The starting design was an antibody Fv directed at a BON domain protein from Planctomycetia.

Target sequence: MVLGKPVPDKTLLRSVTQKISQRSGGSGSKVVASVNGGVVTLTGVLGQEYQRRPLLSSMSGISGVRRTVDQMTVAPPKKREQ

Starting design: VH: EVQLQQSGPELVQPGASVKISCKTSGYGVTFPYMHWVKQSHGKSLEWIGGIKTGSGKTSYKQSFKDKATLTVDKSSSTAYMELNSLTSEDSAVYYCATTYFDYWGQGTLVTVSA VL: DILLTQSPAILSVSPGERVSFSCRASQSVDKYLHWFQQRINGSPRLLIEYVTTSMSGIPSRFSGSGSGTDFTLTINSVESEDIADYYCQQTYDDSVTFGSGTKLEIK

Residues are numbered sequentially along each chain. All structures and effects on binding were computational judgments, not measurements.

The first heavy-chain loop lay along a target strand, with heavy-chain Gly28 and Thr30 making backbone hydrogen bonds to the target's Asp70 and Thr68. Heavy-chain Asp102 and light-chain Glu49 formed salt bridges with the target's Arg66, and the light-chain loops held the target's N-terminal segment.

## Step 1: Serine and asparagine

Introducing serine in place of heavy-chain Thr30 and asparagine in place of light-chain Thr91 left predicted binding intact. Serine kept the bond to target Thr68, which needed only backbone atoms, while asparagine merely grazed target Leu3, where threonine had packed. Neither was kept.

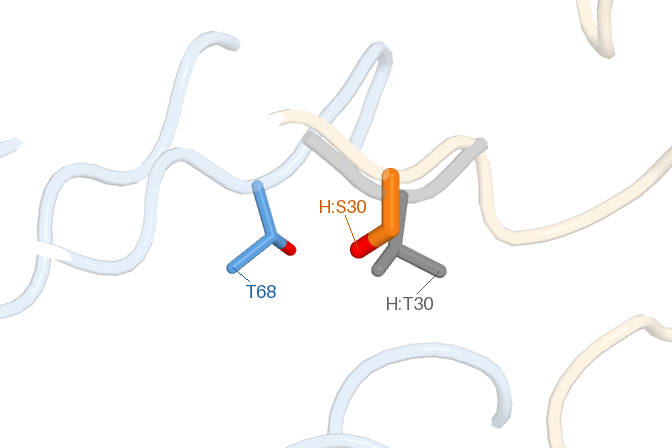
Serine (orange) in place of heavy-chain Thr30 (gray), with target Thr68 (blue). The close-ups each come from a single predicted structure, whose polar contacts are dashed; the description keeps to bonds found in a majority of the models.

## Step 2: Removing a hydroxyl

With glutamine in place of heavy-chain Lys52, phenylalanine in place of heavy-chain Tyr100, alanine in place of light-chain Val51 and leucine in place of light-chain Met55, the modelled interaction was undisturbed. Phenylalanine still packed against target Leu3 and Arg66 and added Gly64, suggesting that the hydroxyl was dispensable. The other positions had little or no contact. The running best stood.

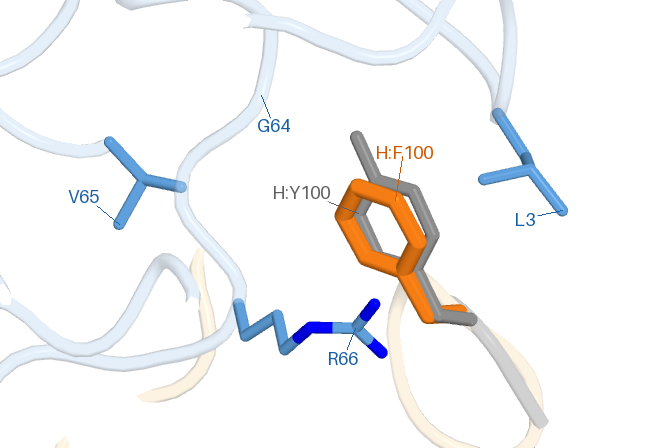
Phenylalanine in place of heavy-chain Tyr100, with target Leu3, Gly64 and Arg66.

## Step 3: A flexible side chain

When methionine was put in place of heavy-chain Tyr100 and leucine in place of light-chain Met55, predicted affinity fell. Methionine retained the packing against target Leu3 and Arg66, and leucine skimmed Arg66 as its predecessor had, so the contacts did not explain the decline. Both were discarded.

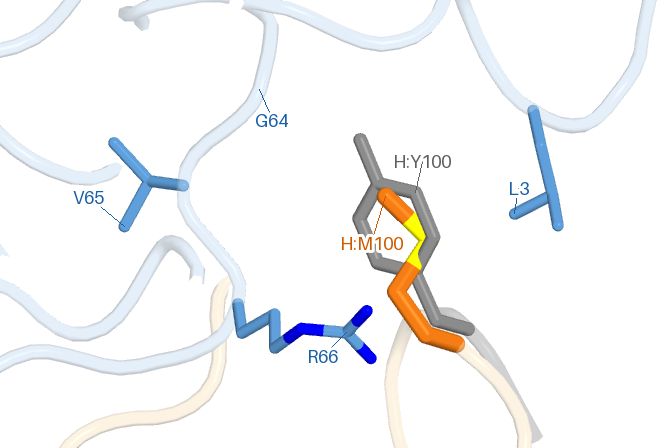
Methionine in place of heavy-chain Tyr100, with target Leu3 and Arg66.

## Step 4: Alanine and glutamate

Alanine in place of heavy-chain Val29 and glutamate in place of heavy-chain Tyr100 sent predicted binding far below the running best. No reliable complex emerged, and the pair was dropped. Alanine may have surrendered valine's packing against target Arg67, while glutamate would have brought charge beside the target's nonpolar Leu3.

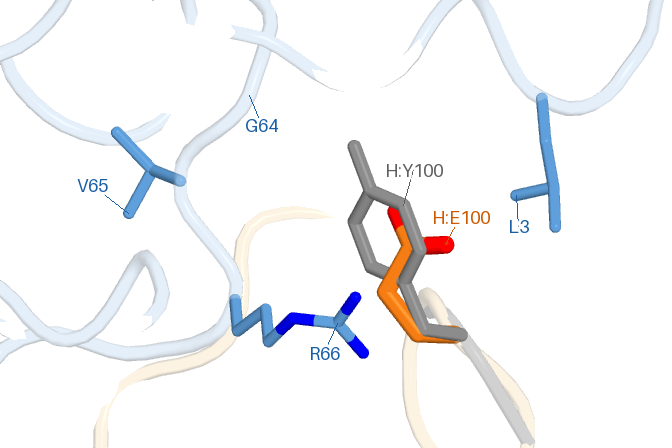
Glutamate in place of heavy-chain Tyr100, overlaid on the earlier pose, with target Leu3 and Arg66.

## Step 5: Larger side chains

Introducing glutamate in place of heavy-chain Gly28 and tryptophan in place of light-chain Met55 sharply lowered predicted binding. The binder could not be placed with confidence, and neither was kept. Glutamate might have repelled target Asp70, glycine's backbone partner, or tryptophan might have crowded target Arg66.

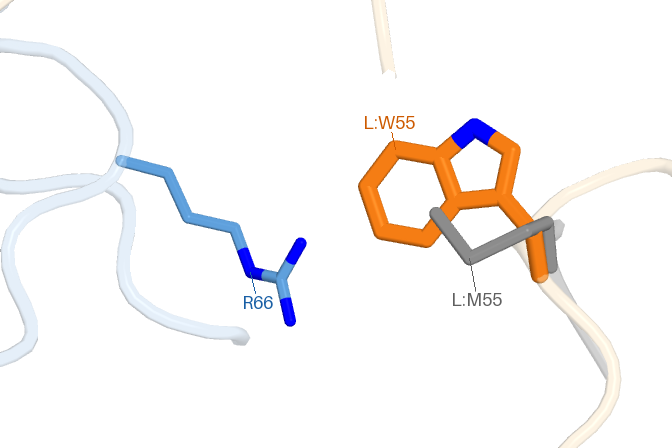
Tryptophan in place of light-chain Met55, overlaid on the earlier pose, with target Arg66.

## Step 6: Light-chain tyrosines

Owing to aspartate in place of light-chain Tyr50 and phenylalanine in place of light-chain Tyr92, the modelled interaction was undermined. Phenylalanine preserved the packing on target Met1. The short aspartate, however, lost tyrosine's hydrogen bond to the backbone of target Gly4 and only brushed Pro6, making it the likelier cause. Both were discarded.

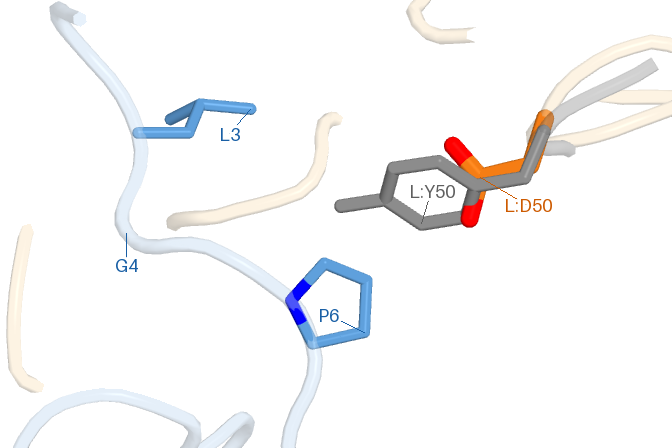
Aspartate in place of light-chain Tyr50, with target Leu3, Gly4 and Pro6.

## Step 7: Charged side chains

When the heavy chain received lysine in place of Pro32, aspartate in place of Thr99 and glutamate in place of Asp102, and the light chain glutamate in place of Tyr92, predicted affinity fell steeply. No dependable pose remained, and the set was dropped. Proline had nestled against target Ser60, Val65 and Arg66, where a long, positive lysine might fit poorly, but no mutation could be singled out.

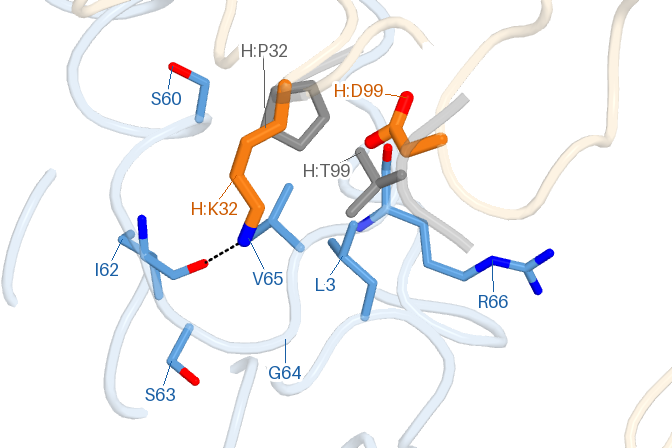
Lysine and aspartate in place of heavy-chain Pro32 and Thr99, with target Leu3, Ser60, Val65 and Arg66.

## Step 8: Around the target's Arg66

Phenylalanine in place of heavy-chain Tyr100, with leucine, lysine and valine in place of light-chain Ser54, Met55 and Tyr92, left predicted binding level with the running best. Phenylalanine packed on target Gly64 and Arg66, and leucine stayed out of contact. Lysine brought like charge near Arg66 and valine let go of target Met1, yet the set was tolerated. It was not adopted.

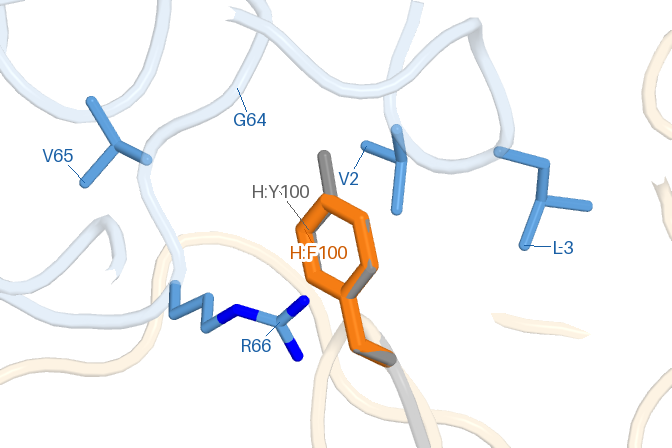
Phenylalanine in place of heavy-chain Tyr100, with target Leu3, Gly64 and Arg66.

## Step 9: Alanine and arginine

Introducing alanine in place of heavy-chain Gly54 and arginine in place of light-chain Tyr32 raised predicted binding. Glycine had hardly reached target Ser60, whereas alanine's methyl group packed on Ser57 of the target's helix. Arginine kept tyrosine's contacts with target Met1 and Lys5, so the new packing seemed the likelier source of the gain. This became the running best.

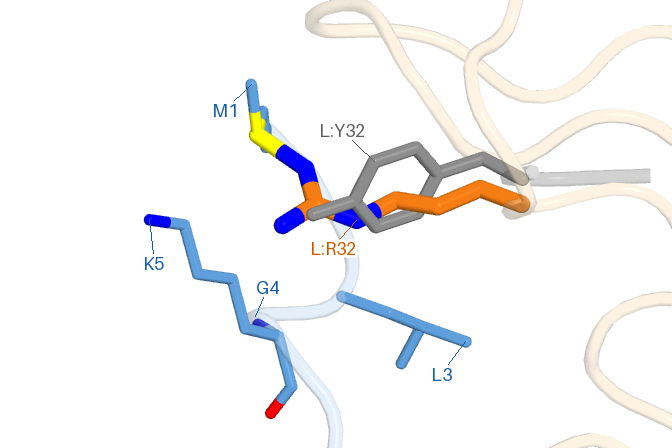
Arginine in place of light-chain Tyr32, with target Met1 and Lys5.

## Step 10: Valine and tyrosine

With valine in place of heavy-chain Thr30 and tyrosine in place of light-chain Arg32, the modelled interaction was essentially unchanged. Valine preserved the backbone bond to target Thr68, and tyrosine packed on target Met1 and Lys5 as arginine had. This again hinted that the previous gain had not required arginine. The running best stood.

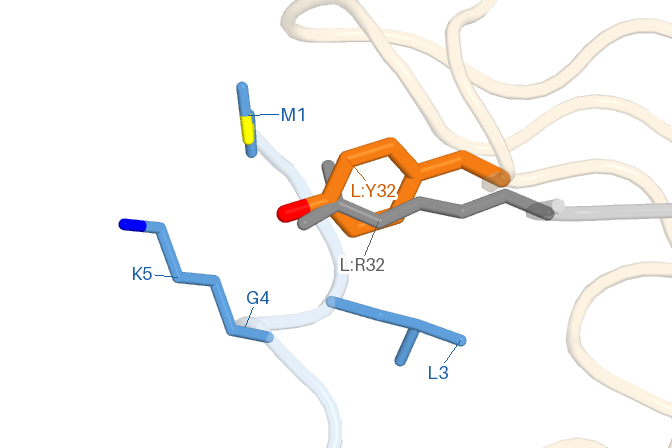
Tyrosine in place of light-chain Arg32, with target Met1 and Lys5.

## Step 11: Aromatic exchanges

When histidine and phenylalanine were put in place of heavy-chain Tyr33 and Tyr103, and tyrosine and alanine in place of light-chain Arg32 and Val51, predicted affinity rose. Phenylalanine still packed on target Arg67 but lost a hydrogen bond to it, and tyrosine kept target Lys5 but not Met1. The other positions made no lasting contact, leaving the gain unexplained. All four were carried forward.

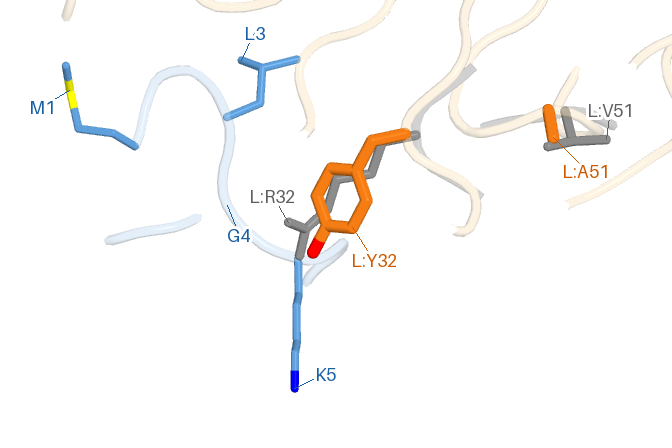
Tyrosine and alanine in place of light-chain Arg32 and Val51, with target Met1 and Lys5.

## Step 12: The third light-chain loop

Aspartate in place of light-chain Thr91 and alanine in place of light-chain Ser95 put predicted binding far below the running best. Threonine's packing on target Leu3 gave way to glancing contacts, and alanine lost serine's slight touch on target Val2. Since asparagine at position 91 had been tolerated, charge beside these nonpolar residues was a plausible cause. Neither was kept.

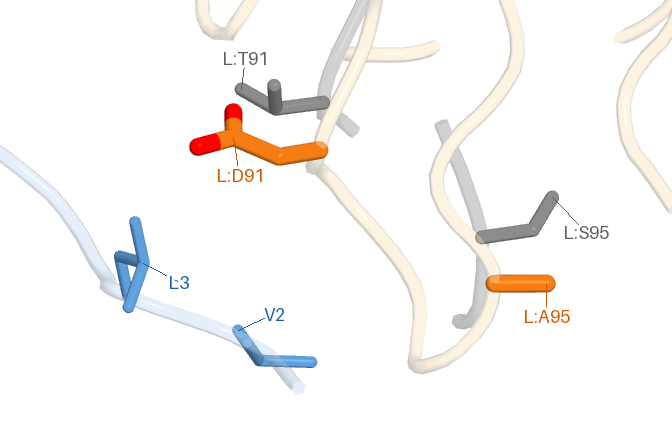
Aspartate and alanine in place of light-chain Thr91 and Ser95, with target Val2 and Leu3.

## Step 13: Small polar side chains

Introducing threonine in place of heavy-chain Tyr100 and serine in place of light-chain Tyr50 greatly lowered predicted binding. Threonine left target Leu3 but hydrogen-bonded to Arg66. Serine, like aspartate earlier, lost the bond to target Gly4 and most contact with Pro6, suggesting that tyrosine's reach mattered there. Both were discarded.

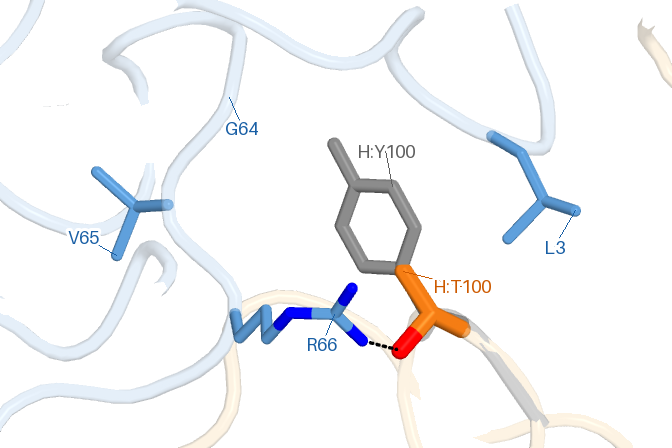
Threonine in place of heavy-chain Tyr100, with target Leu3 and Arg66.

## Step 14: Small nonpolar side chains

Due to valine in place of heavy-chain Thr30 and alanine in place of heavy-chain Tyr100, the modelled interaction was reinforced. Valine kept the backbone bond to target Thr68, while alanine only grazed target Leu3 and Arg66. Heavy-chain His33, His35 and Lys52 now packed on target Met1, so removing the ring may have let the target's N-terminus resettle, although alanine was never tested alone. This became the running best.

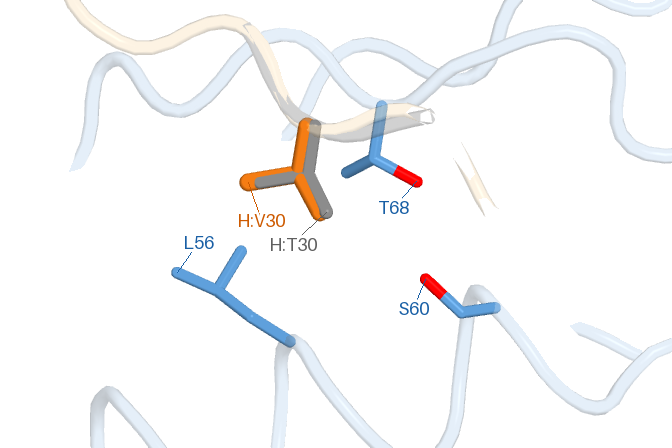
Valine in place of heavy-chain Thr30, with target Leu56, Ser60 and Thr68.

## Step 15: Both chains

When valines were put in place of heavy-chain Pro32 and Ala100, and phenylalanine and arginine in place of light-chain Tyr32 and Thr91, predicted affinity dropped sharply. No trustworthy pose was obtained, and the set was dropped. Losing proline's fit against target Val65 or placing charge beside target Val2 could each have contributed.

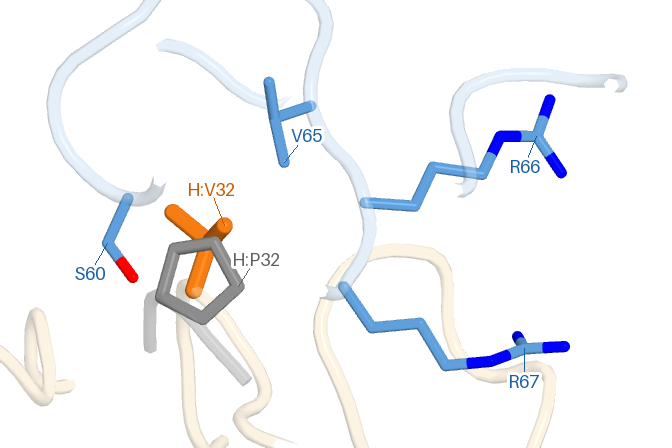
Valine in place of heavy-chain Pro32, with target Ser60, Val65, Arg66 and Arg67.

## The resulting design

The overall best came from step 14, with a confidently modelled interface and far better predicted binding than the start. Its mutations were heavy-chain Val30, His33, Ala54, Ala100 and Phe103, and light-chain Ala51.

Final design: VH: EVQLQQSGPELVQPGASVKISCKTSGYGVVFPHMHWVKQSHGKSLEWIGGIKTASGKTSYKQSFKDKATLTVDKSSSTAYMELNSLTSEDSAVYYCATTAFDFWGQGTLVTVSA VL: DILLTQSPAILSVSPGERVSFSCRASQSVDKYLHWFQQRINGSPRLLIEYATTSMSGIPSRFSGSGSGTDFTLTINSVESEDIADYYCQQTYDDSVTFGSGTKLEIK

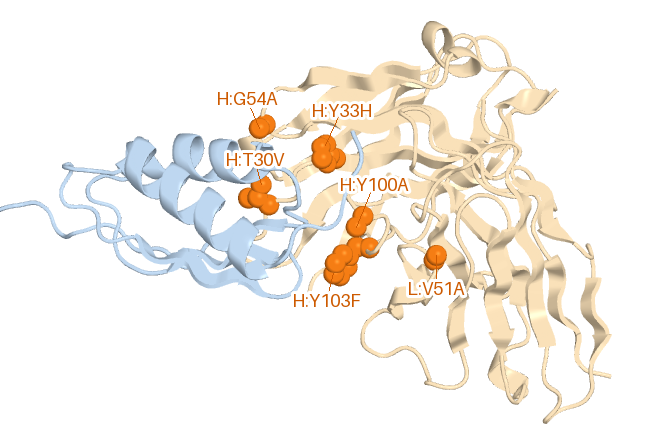
The final complex, with the target pale blue, the binder pale orange and side chains differing from the start as orange spheres.

The predictions favored a binder whose heavy-chain positions 28 and 30 paired through the backbone with the target's strand, with serine, threonine or valine tolerated at 30. Heavy-chain Val29, Phe31 and Phe103 supplied nonpolar packing against target Arg67, while acidic heavy-chain Asp102 met Arg66 and Arg67, and light-chain Glu49 met Arg66. Compact heavy-chain Pro32 and Ala54 suited the surface by the target's helix, and light-chain Tyr50 reached target Gly4 and Pro6. Heavy-chain position 100 accepted an aromatic ring or alanine, whereas variants carrying methionine, glutamate, threonine or valine there fared worse.

The predictions disfavored short polar residues at light-chain position 50, charge at light-chain position 91 and replacement of heavy-chain Gly28 or Pro32, although each was tested only alongside other mutations.